Mutations in a minibinder against a DUF5615 family PIN-like protein

The target is a DUF5615 family PIN-like protein from Bacteroidota.

Target sequence: MKLLLDESLPVKLKHRFIEKGYETFTTRDMKWLGTKNGDLLSLMLQSNFTTFITIDNNVAFQQNFNNYPMRVIVLVAHDNTYETIMQFFETIIKKLSETFTGVQVVMHPDY

Starting binder sequence: SDADRDYARRVRLSIAAQLIEPIAAALGRASRRDLRFYRRVARNVLRLLEAAQRDEDTAEVRRLLREVRAVRRRVERRLA

Predicted structure:
């Protein structure tokens, strides 16, 4: 399973996914910054990415993922800081281990 | 295209449905900070559903609109 992280997510988060055994890159790592029209899907396919993780739900419906074997996880939280994402990181890992297609939402639980 | 618009509408409904349920379940024990976050999320869900309604006004869209409006009213009462 190969993960692509949106550049708005904390870069430290990449290392946490790698520690869990996921091959993980950011859009910055791939030099795909500014690829926000229809081209991101093609680049992900060419590089064998299976999952895109983002905080921007607009990406989820601006590109038609329906015809591709790719998954989108939209994170919903108070903010996108490393500390906040880590509060529900295991929930994100659980979602990644599940079988699904299309767009799924993972919301920060209240405390 | 019609296919792209249908896809975008379906995704908006899916995201909305996935956000409404956790908020409704958590309202009884939510802190004021959590309630302010849920108010923000409910506003975003309303925007998604209103966009979907403008594209195609269906019974499912109207049902989800009723649900998120009810959740928003509960959040606002708790914050009042």
């Amino acid at each position: 399973m190969k993960l692509l992280l949106d550049e708005s997510l904390p870069v430290k988060l990449k290392h946490r996914f790698i520690e869990k055994g996921y091959e993980t890159f950011t859009t910055r790592d791939m030099k795909w910054l500014g690829t926000k029209n229809g081209d991101l899907l093609s680049l992900m396919l060419q590089s064998n990415f299976t999952t895109f993780i983002t905080i921007d739900n607009n990406v989820a419906f601006q590109q038609n993922f329906n015809n591709y074997p790719m998954r989108v996880i939209v994170l919903v939280a108070h903010d996108n800081t490393y500390e906040t994402i880590m509060q529900f990181f295991e929930t994100i890992i659980k979602k990644l281990s599940e079988t699904f297609t299309g767009v799924q939402v993972v919301m920060h639980p209240d405390y | 295209s019609d296919a792209d618009r249908d896809y975008a509408r379906r995704v908006r409904l899916s995201i909305a449905a996935q956000l409404i349920e956790p908020i409704a379940a958590a309202l009884g024990r939510a802190s004021r900070r959590d309630l302010r976050f849920y108010r923000r999320v409910a506003r975003n869900v309303l925007r998604l559903l209103e966009a979907a309604q403008r594209d195609e006004d269906t019974a499912e869209v109207r049902r989800l609109l009723r649900e998120v409006r009810a959740v928003r009213r509960r959040v606002e009462r708790r914050l009042a």

All structures and binding outcomes here are computed, and none has been checked by experiment.

1. The first step examines Q18R with Y38R in the binder. Predicted binding is greatly diminished by them. In helix 1, Q18 hydrogen-bonds to the backbone of target strand residues V103 and V105, while Y38 in helix 2 hydrogen-bonds to target D110. The variant cannot be placed reliably. An amide can both donate and accept hydrogen bonds along a strand, whereas arginine only donates, but either mutation could be responsible. The starting design remains the running best.

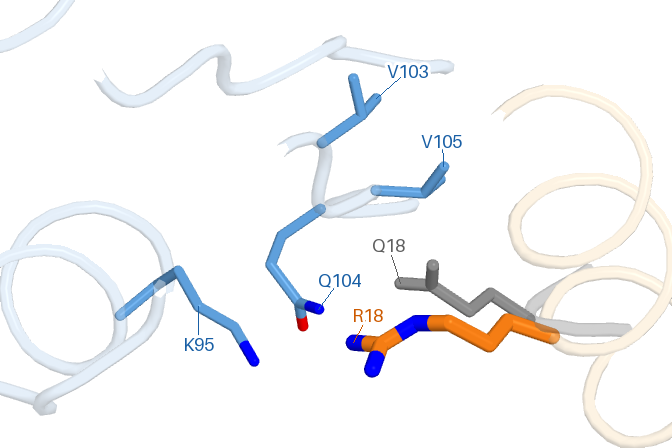
Q18R, overlaid on the earlier pose near target V103, Q104 and V105, with the old side chain gray, the new one orange and target residues blue. Throughout, dashed lines are the polar contacts of just the one model drawn; the text follows the consensus of the predictions, so the two can differ.

2. What D4S and Y7R do to predicted binding is weaken it severely. Early in helix 1, D4 hydrogen-bonds to target N64, and Y7 lies along the target's Q63 to N66 loop, hydrogen-bonding to the backbone of A60 and F65. No dependable complex emerges. Serine may fall short and arginine may replace the ring poorly; both are discarded.

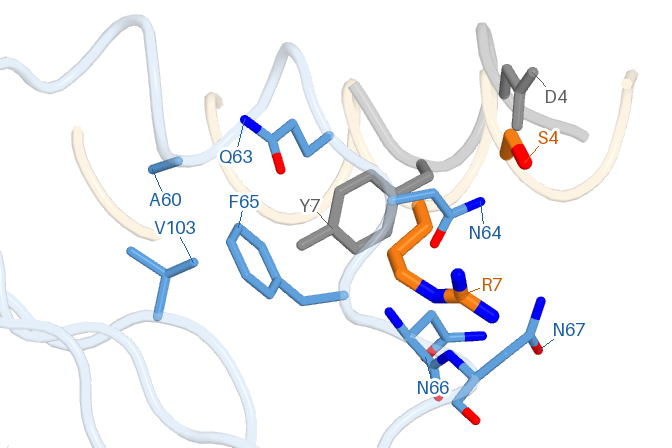
D4S and Y7R, overlaid on the earlier pose beside target A60 and Q63 to N67.

3. The short version for F37L: likely worse binding. From helix 2, F37 rests against target V76, A77, H78 and M107. With leucine, the binding position becomes uncertain, suggesting that hydrophobicity without the flat ring is insufficient here. F37 stays.

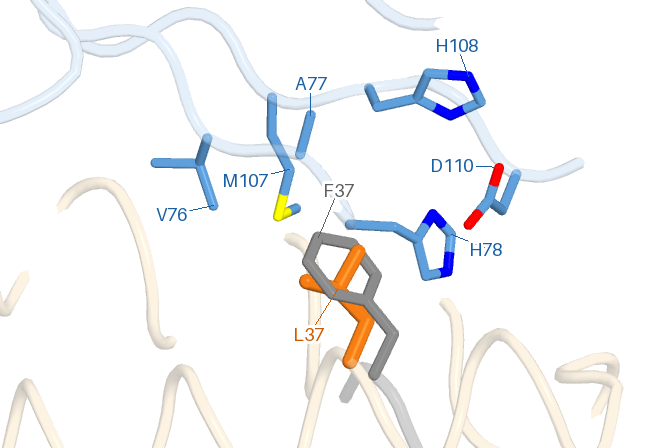
F37L beside target V76, A77, H78 and M107.

4. In terms of binding, D4T with D34V presumably makes the binder inferior to the running best. T4 loses the hydrogen bond to target N64 and only grazes the loop. In helix 2, V34 still touches target D110 and removes a like-charge pairing, while binder P22 loses contact with target M107. Any relief of repulsion appears to be outweighed, and neither mutation is kept.

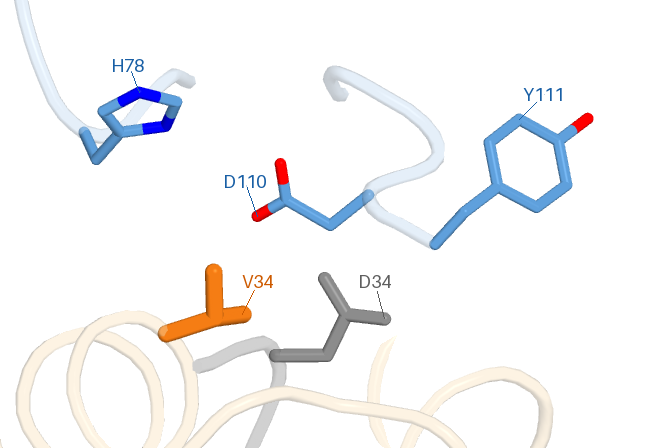
D34V near target H78, D110 and Y111.

5. N44R, by prediction, improves affinity for the target. N44 in helix 2 has no lasting contact, but the longer arginine reaches target loop residue N57, lying against it and forming a hydrogen bond. Binder R29 also gains a salt bridge to target D110. These additions plausibly explain the gain, and the variant becomes the running best.

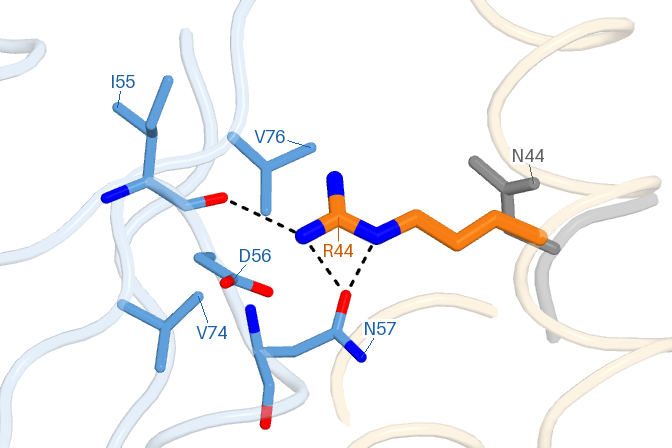
N44R near target I55, D56 and N57.

6. The Y7L variant is predicted to bind far less strongly than the running best. Y7 in helix 1 covers target Q63 to N66, and with leucine the complex is no longer well defined. In this design, a branched aliphatic group seems a poor substitute for tyrosine against that largely polar loop. The mutation is dropped.

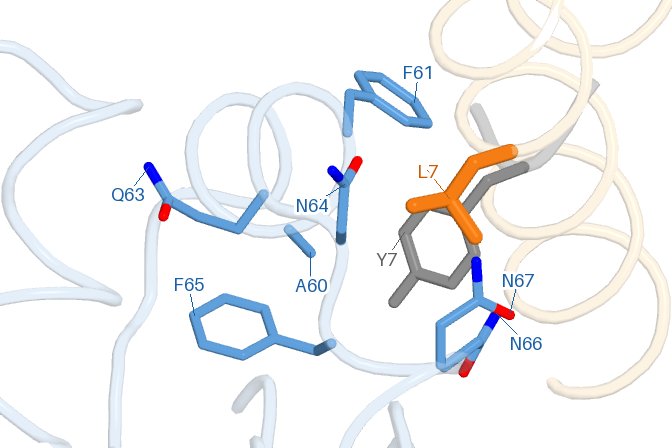
Y7L beside the target loop from Q63 to N67.

7. Here V11T and R12K, both in helix 1, are examined. Modelled binding is enhanced by them. Like valine, T11 touches target A60, F61 and V103; like arginine, K12 lies against target F61. Binder Y7 also gains contact with F61. Threonine preserves valine's shape and lysine is slimmer than arginine, which may ease the fit around that ring, although their effects cannot be separated. Both enter the running best.

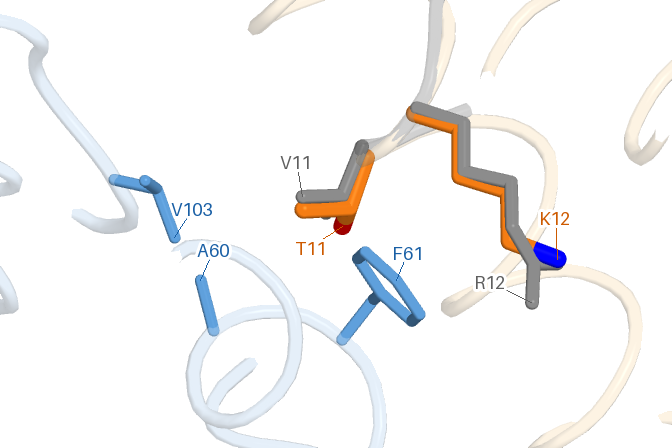
V11T and R12K beside target A60, F61 and V103.

8. What R33N, D34G, R40I and R44E do to computed binding is weaken it sharply. All lie in helix 2. Beforehand, R33 and D34 hydrogen-bond to target Y111, R40 bonds to the backbone of target H78, and R44 now only brushes target N57 and V76. The variant has no reliable placement. Lost polar contacts and a helix loosened by glycine are both possible causes. The set is rejected.

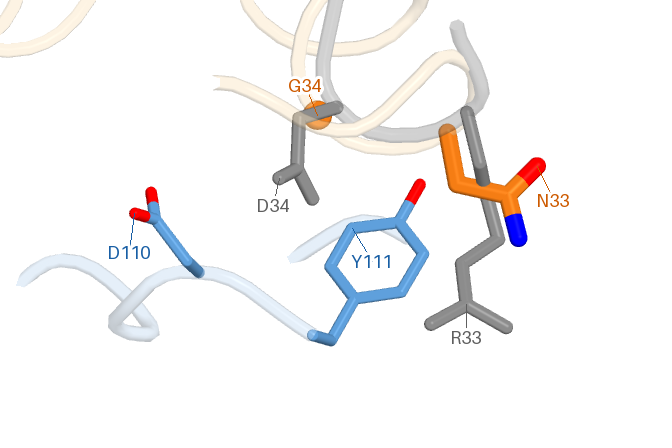
R33N and D34G, overlaid on the earlier pose near target D110 and Y111.

9. The short version for A8H with D34E: likely much worse binding. In helix 1, A8 touches target F61; histidine instead meets target Q62 to N64 and hydrogen-bonds to the Q63 backbone. Binder Y7 loses its contact with F61 and its bond to target A60, although binder I15 now reaches F61. E34 remains near the like charge of target D110 and loses the backbone bond to Y111. The new contacts apparently fail to repay those displaced, and neither mutation is retained.

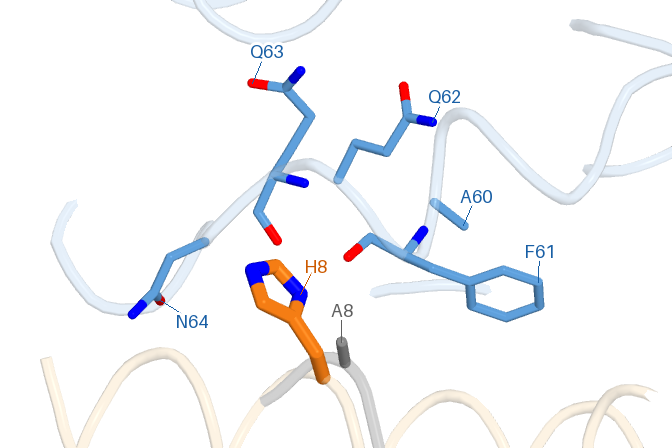
A8H beside target F61, Q62, Q63 and N64.

10. As a binder, the F37W variant is presumably far inferior to the running best. F37 sits among target V76, A77, H78, M107 and Y111, and tryptophan leaves the docking unresolved. Together with leucine, this suggests a site selective for shape as well as aromatic character. Phenylalanine is kept.

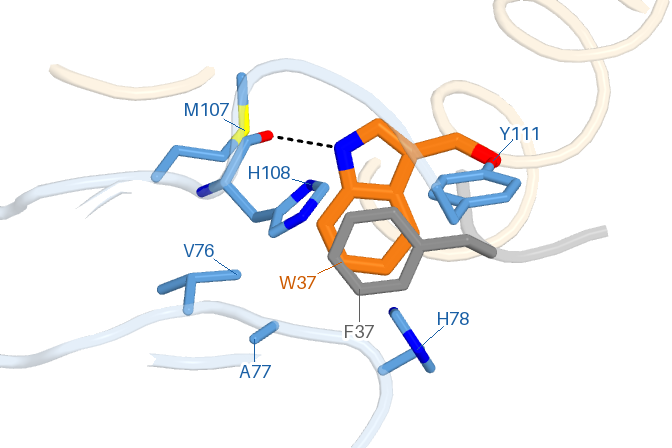
F37W among target V76, H78, M107 and Y111.

11. Combining T11I, K12R, Q53H and D55E greatly weakens predicted affinity. T11 and K12 adjoin target F61, whereas Q53 and D55 in helix 2 make no persistent contact. No trustworthy arrangement is found. Added bulk near F61 is a plausible cause, but this step cannot isolate it. The running best stands.

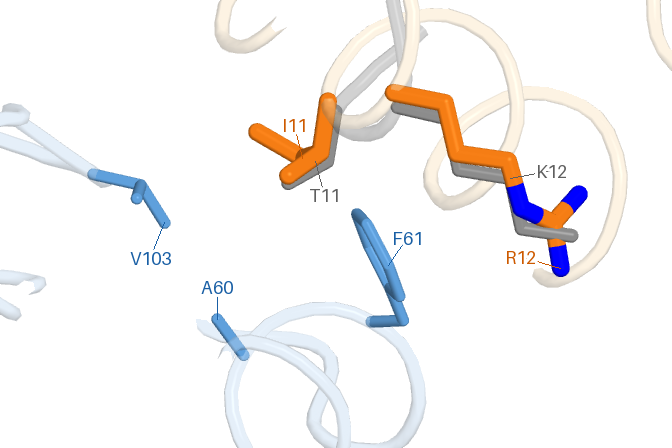
T11I and K12R near target A60, F61 and V103.

12. The variant with D4E and A51Q is expected to bind more strongly than the running best. E4 exchanges the hydrogen bond to target N64 for contact with Q63, while position 51 in helix 2 stays clear of the target. Further along helix 1, A26 and R29 settle against target Y111, with R29 bonding to its backbone. Binder Y7, Q18 and R33 lose their packing against target N66, Q104 and Y111, respectively. The local contacts do not readily explain the gain. Both mutations are carried forward.

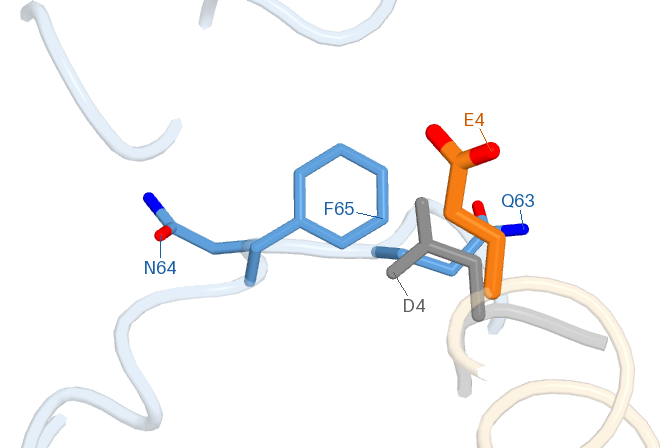
D4E beside target Q63, N64 and F65.

13. Here S31D and E56Q, both in binder loops, are examined. Predicted binding is strongly diminished by them. The backbone of S31 hydrogen-bonds to target Y111, but D31 makes no stable contact; position 56 makes none in either form. Binder D34 loses its hold on target H78 and P109, and binder Y38 its bond to the P109 backbone. An extra negative charge near the target's acidic C-terminal end may unsettle this region. Neither mutation is adopted.

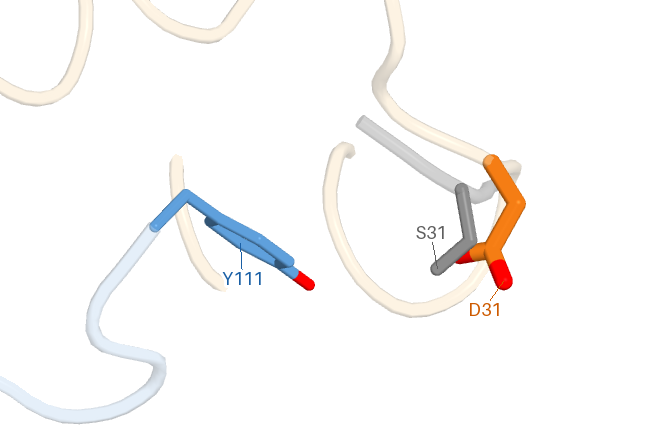
S31D near target Y111.

14. What T11I and K12R do on their own is weaken modelled binding greatly. I11 touches target A60 as well as F61 and V103, and R12 still meets F61. Binder Y7 shifts from F61 toward target F65 and N66. Binder A26 loses contact with target Y111, and R29 trades its Y111 backbone bond for a salt bridge to D110. The pair thus suffices for a large loss, perhaps because extra bulk shifts helix 1. T11 and K12 remain.

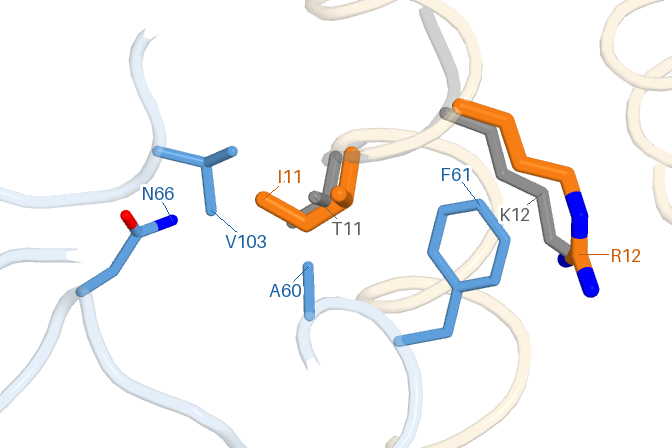
T11I and K12R beside target A60, F61, N66 and V103.

15. The short version for I15V, L19I, R29L and V41I: likely much poorer binding. In helix 1, I15 and L19 cover a hydrophobic patch formed by target V76, V103, V105 and M107, and R29 holds target Y111. V41 in helix 2 only skims V76 and M107. The variant cannot be positioned with confidence. Reshaped packing or the loss of R29's hydrogen bond could be responsible, and all are discarded.

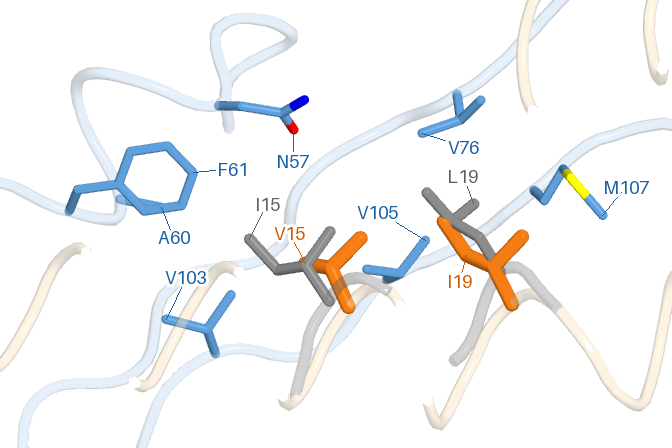
I15V and L19I, overlaid on the earlier pose near target V76, V103, V105 and M107.

16. For binding, Y7G, R10Q, P22Q and R33Y together presumably make the binder superior to the running best. G7 gives up the ring's contact with target F61 and only brushes the neighbouring loop, as does the previously unengaged position 10. Q22 keeps proline's contact with target M107 and adds hydrogen bonds to the V105 and M107 backbone; removing proline may also steady helix 1. Y33 preserves arginine's packing and hydrogen bond with target H78. Binder T11 leaves target F61 and V103 to bond with the Q63 backbone, and binder A26 gains contact with target D110. Q22 is an appealing explanation, but it is not isolated. Y7 proves dispensable in this combination, which becomes the running best.

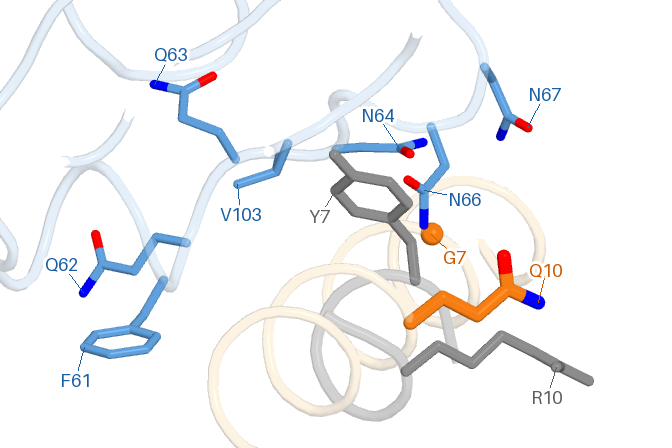
Y7G and R10Q near target F61, Q63, N64 and N66.

17. A30K with F37Y greatly weakens computed affinity. A30, in the loop between helices 1 and 2, touches target Y111, but lysine does not. Y37 gains a hydrogen bond to the target A77 backbone while losing M107 and P109. Binder A26 and S31 also lose their Y111 contacts, and A26 leaves target D110. New contacts from binder I15 to target A60 and from binder R44 to target N58 seem not to compensate. Either mutation could have loosened the hold on the target's tail, and both are rejected.

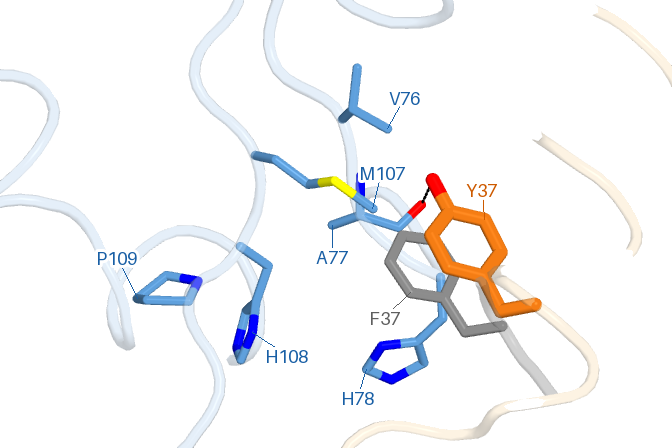
F37Y among target V76, A77, H78, M107 and P109.

18. The F37T variant is predicted to bind much less strongly than the running best. F37 spans target V76, A77, H78, M107 and P109, and with threonine no convincing complex forms. A small polar side chain probably leaves this site unfilled. The running best is unchanged.

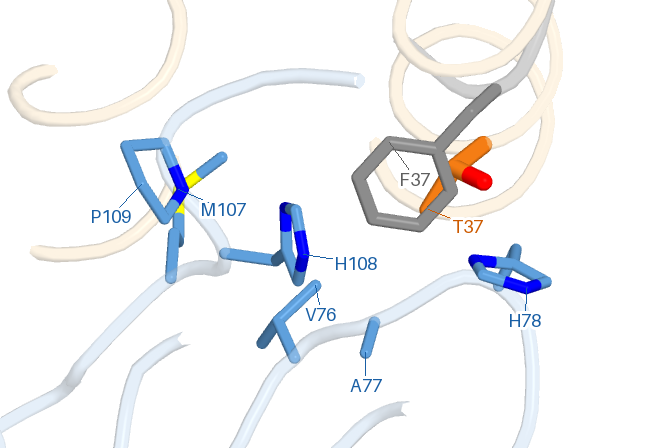
F37T beside target V76, A77, H78, M107 and P109.

The best design overall comes from step 16 and carries D4E, Y7G, R10Q, V11T, R12K, P22Q, R33Y, N44R and A51Q. Its interface is modelled with confidence, and its predicted binding is far better than the starting design's.

Final binder sequence: SDAERDGARQTKLSIAAQLIEQIAAALGRASRYDLRFYRRVARRVLRLLEQAQRDEDTAEVRRLLREVRAVRRRVERRLA

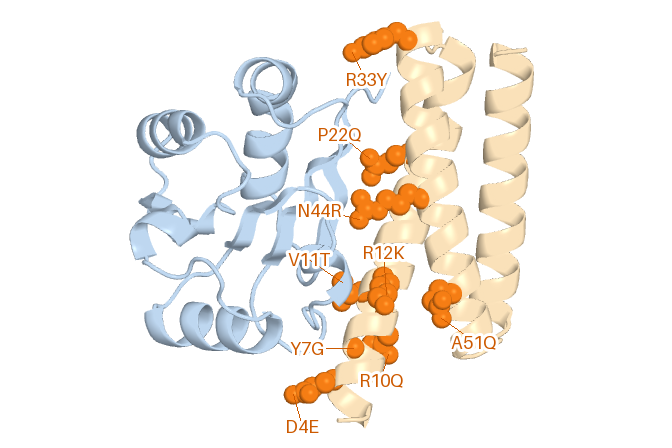
The final complex, with the target pale blue, the binder pale orange and side chains that differ from the start as orange spheres.

The predictions favor a hydrophobic centre bordered by hydrogen bonds, many to the target's backbone. Binder I15, L19 and I23 supply aliphatic cover for target V76, V103, V105 and M107, while glutamines at 18 and 22 bond to the strand from V103 to M107. The clearest preference is for phenylalanine at binder position 37: leucine, tryptophan and threonine each fare worse alone, as does tyrosine alongside A30K.

Around target F61, which binder K12, I15 and L48 touch, the predictions favor the T11 and K12 pair over bulkier isoleucine and arginine. Position 7 depends on context, since leucine fares badly but glycine is accepted in combination. Arginine at 44 helps when introduced, though its contact with target N57 does not persist.

At target H78 and P109 to Y111, the favored design has alanines at binder positions 26 and 30 and hydrogen bonds from R29, S31, Y33, D34 and Y38, although most of these preferences rest on grouped mutations. The predictions argue against adding charge at 30 or 31, and against gaining a local contact at the cost of the wider hold on the target's tail.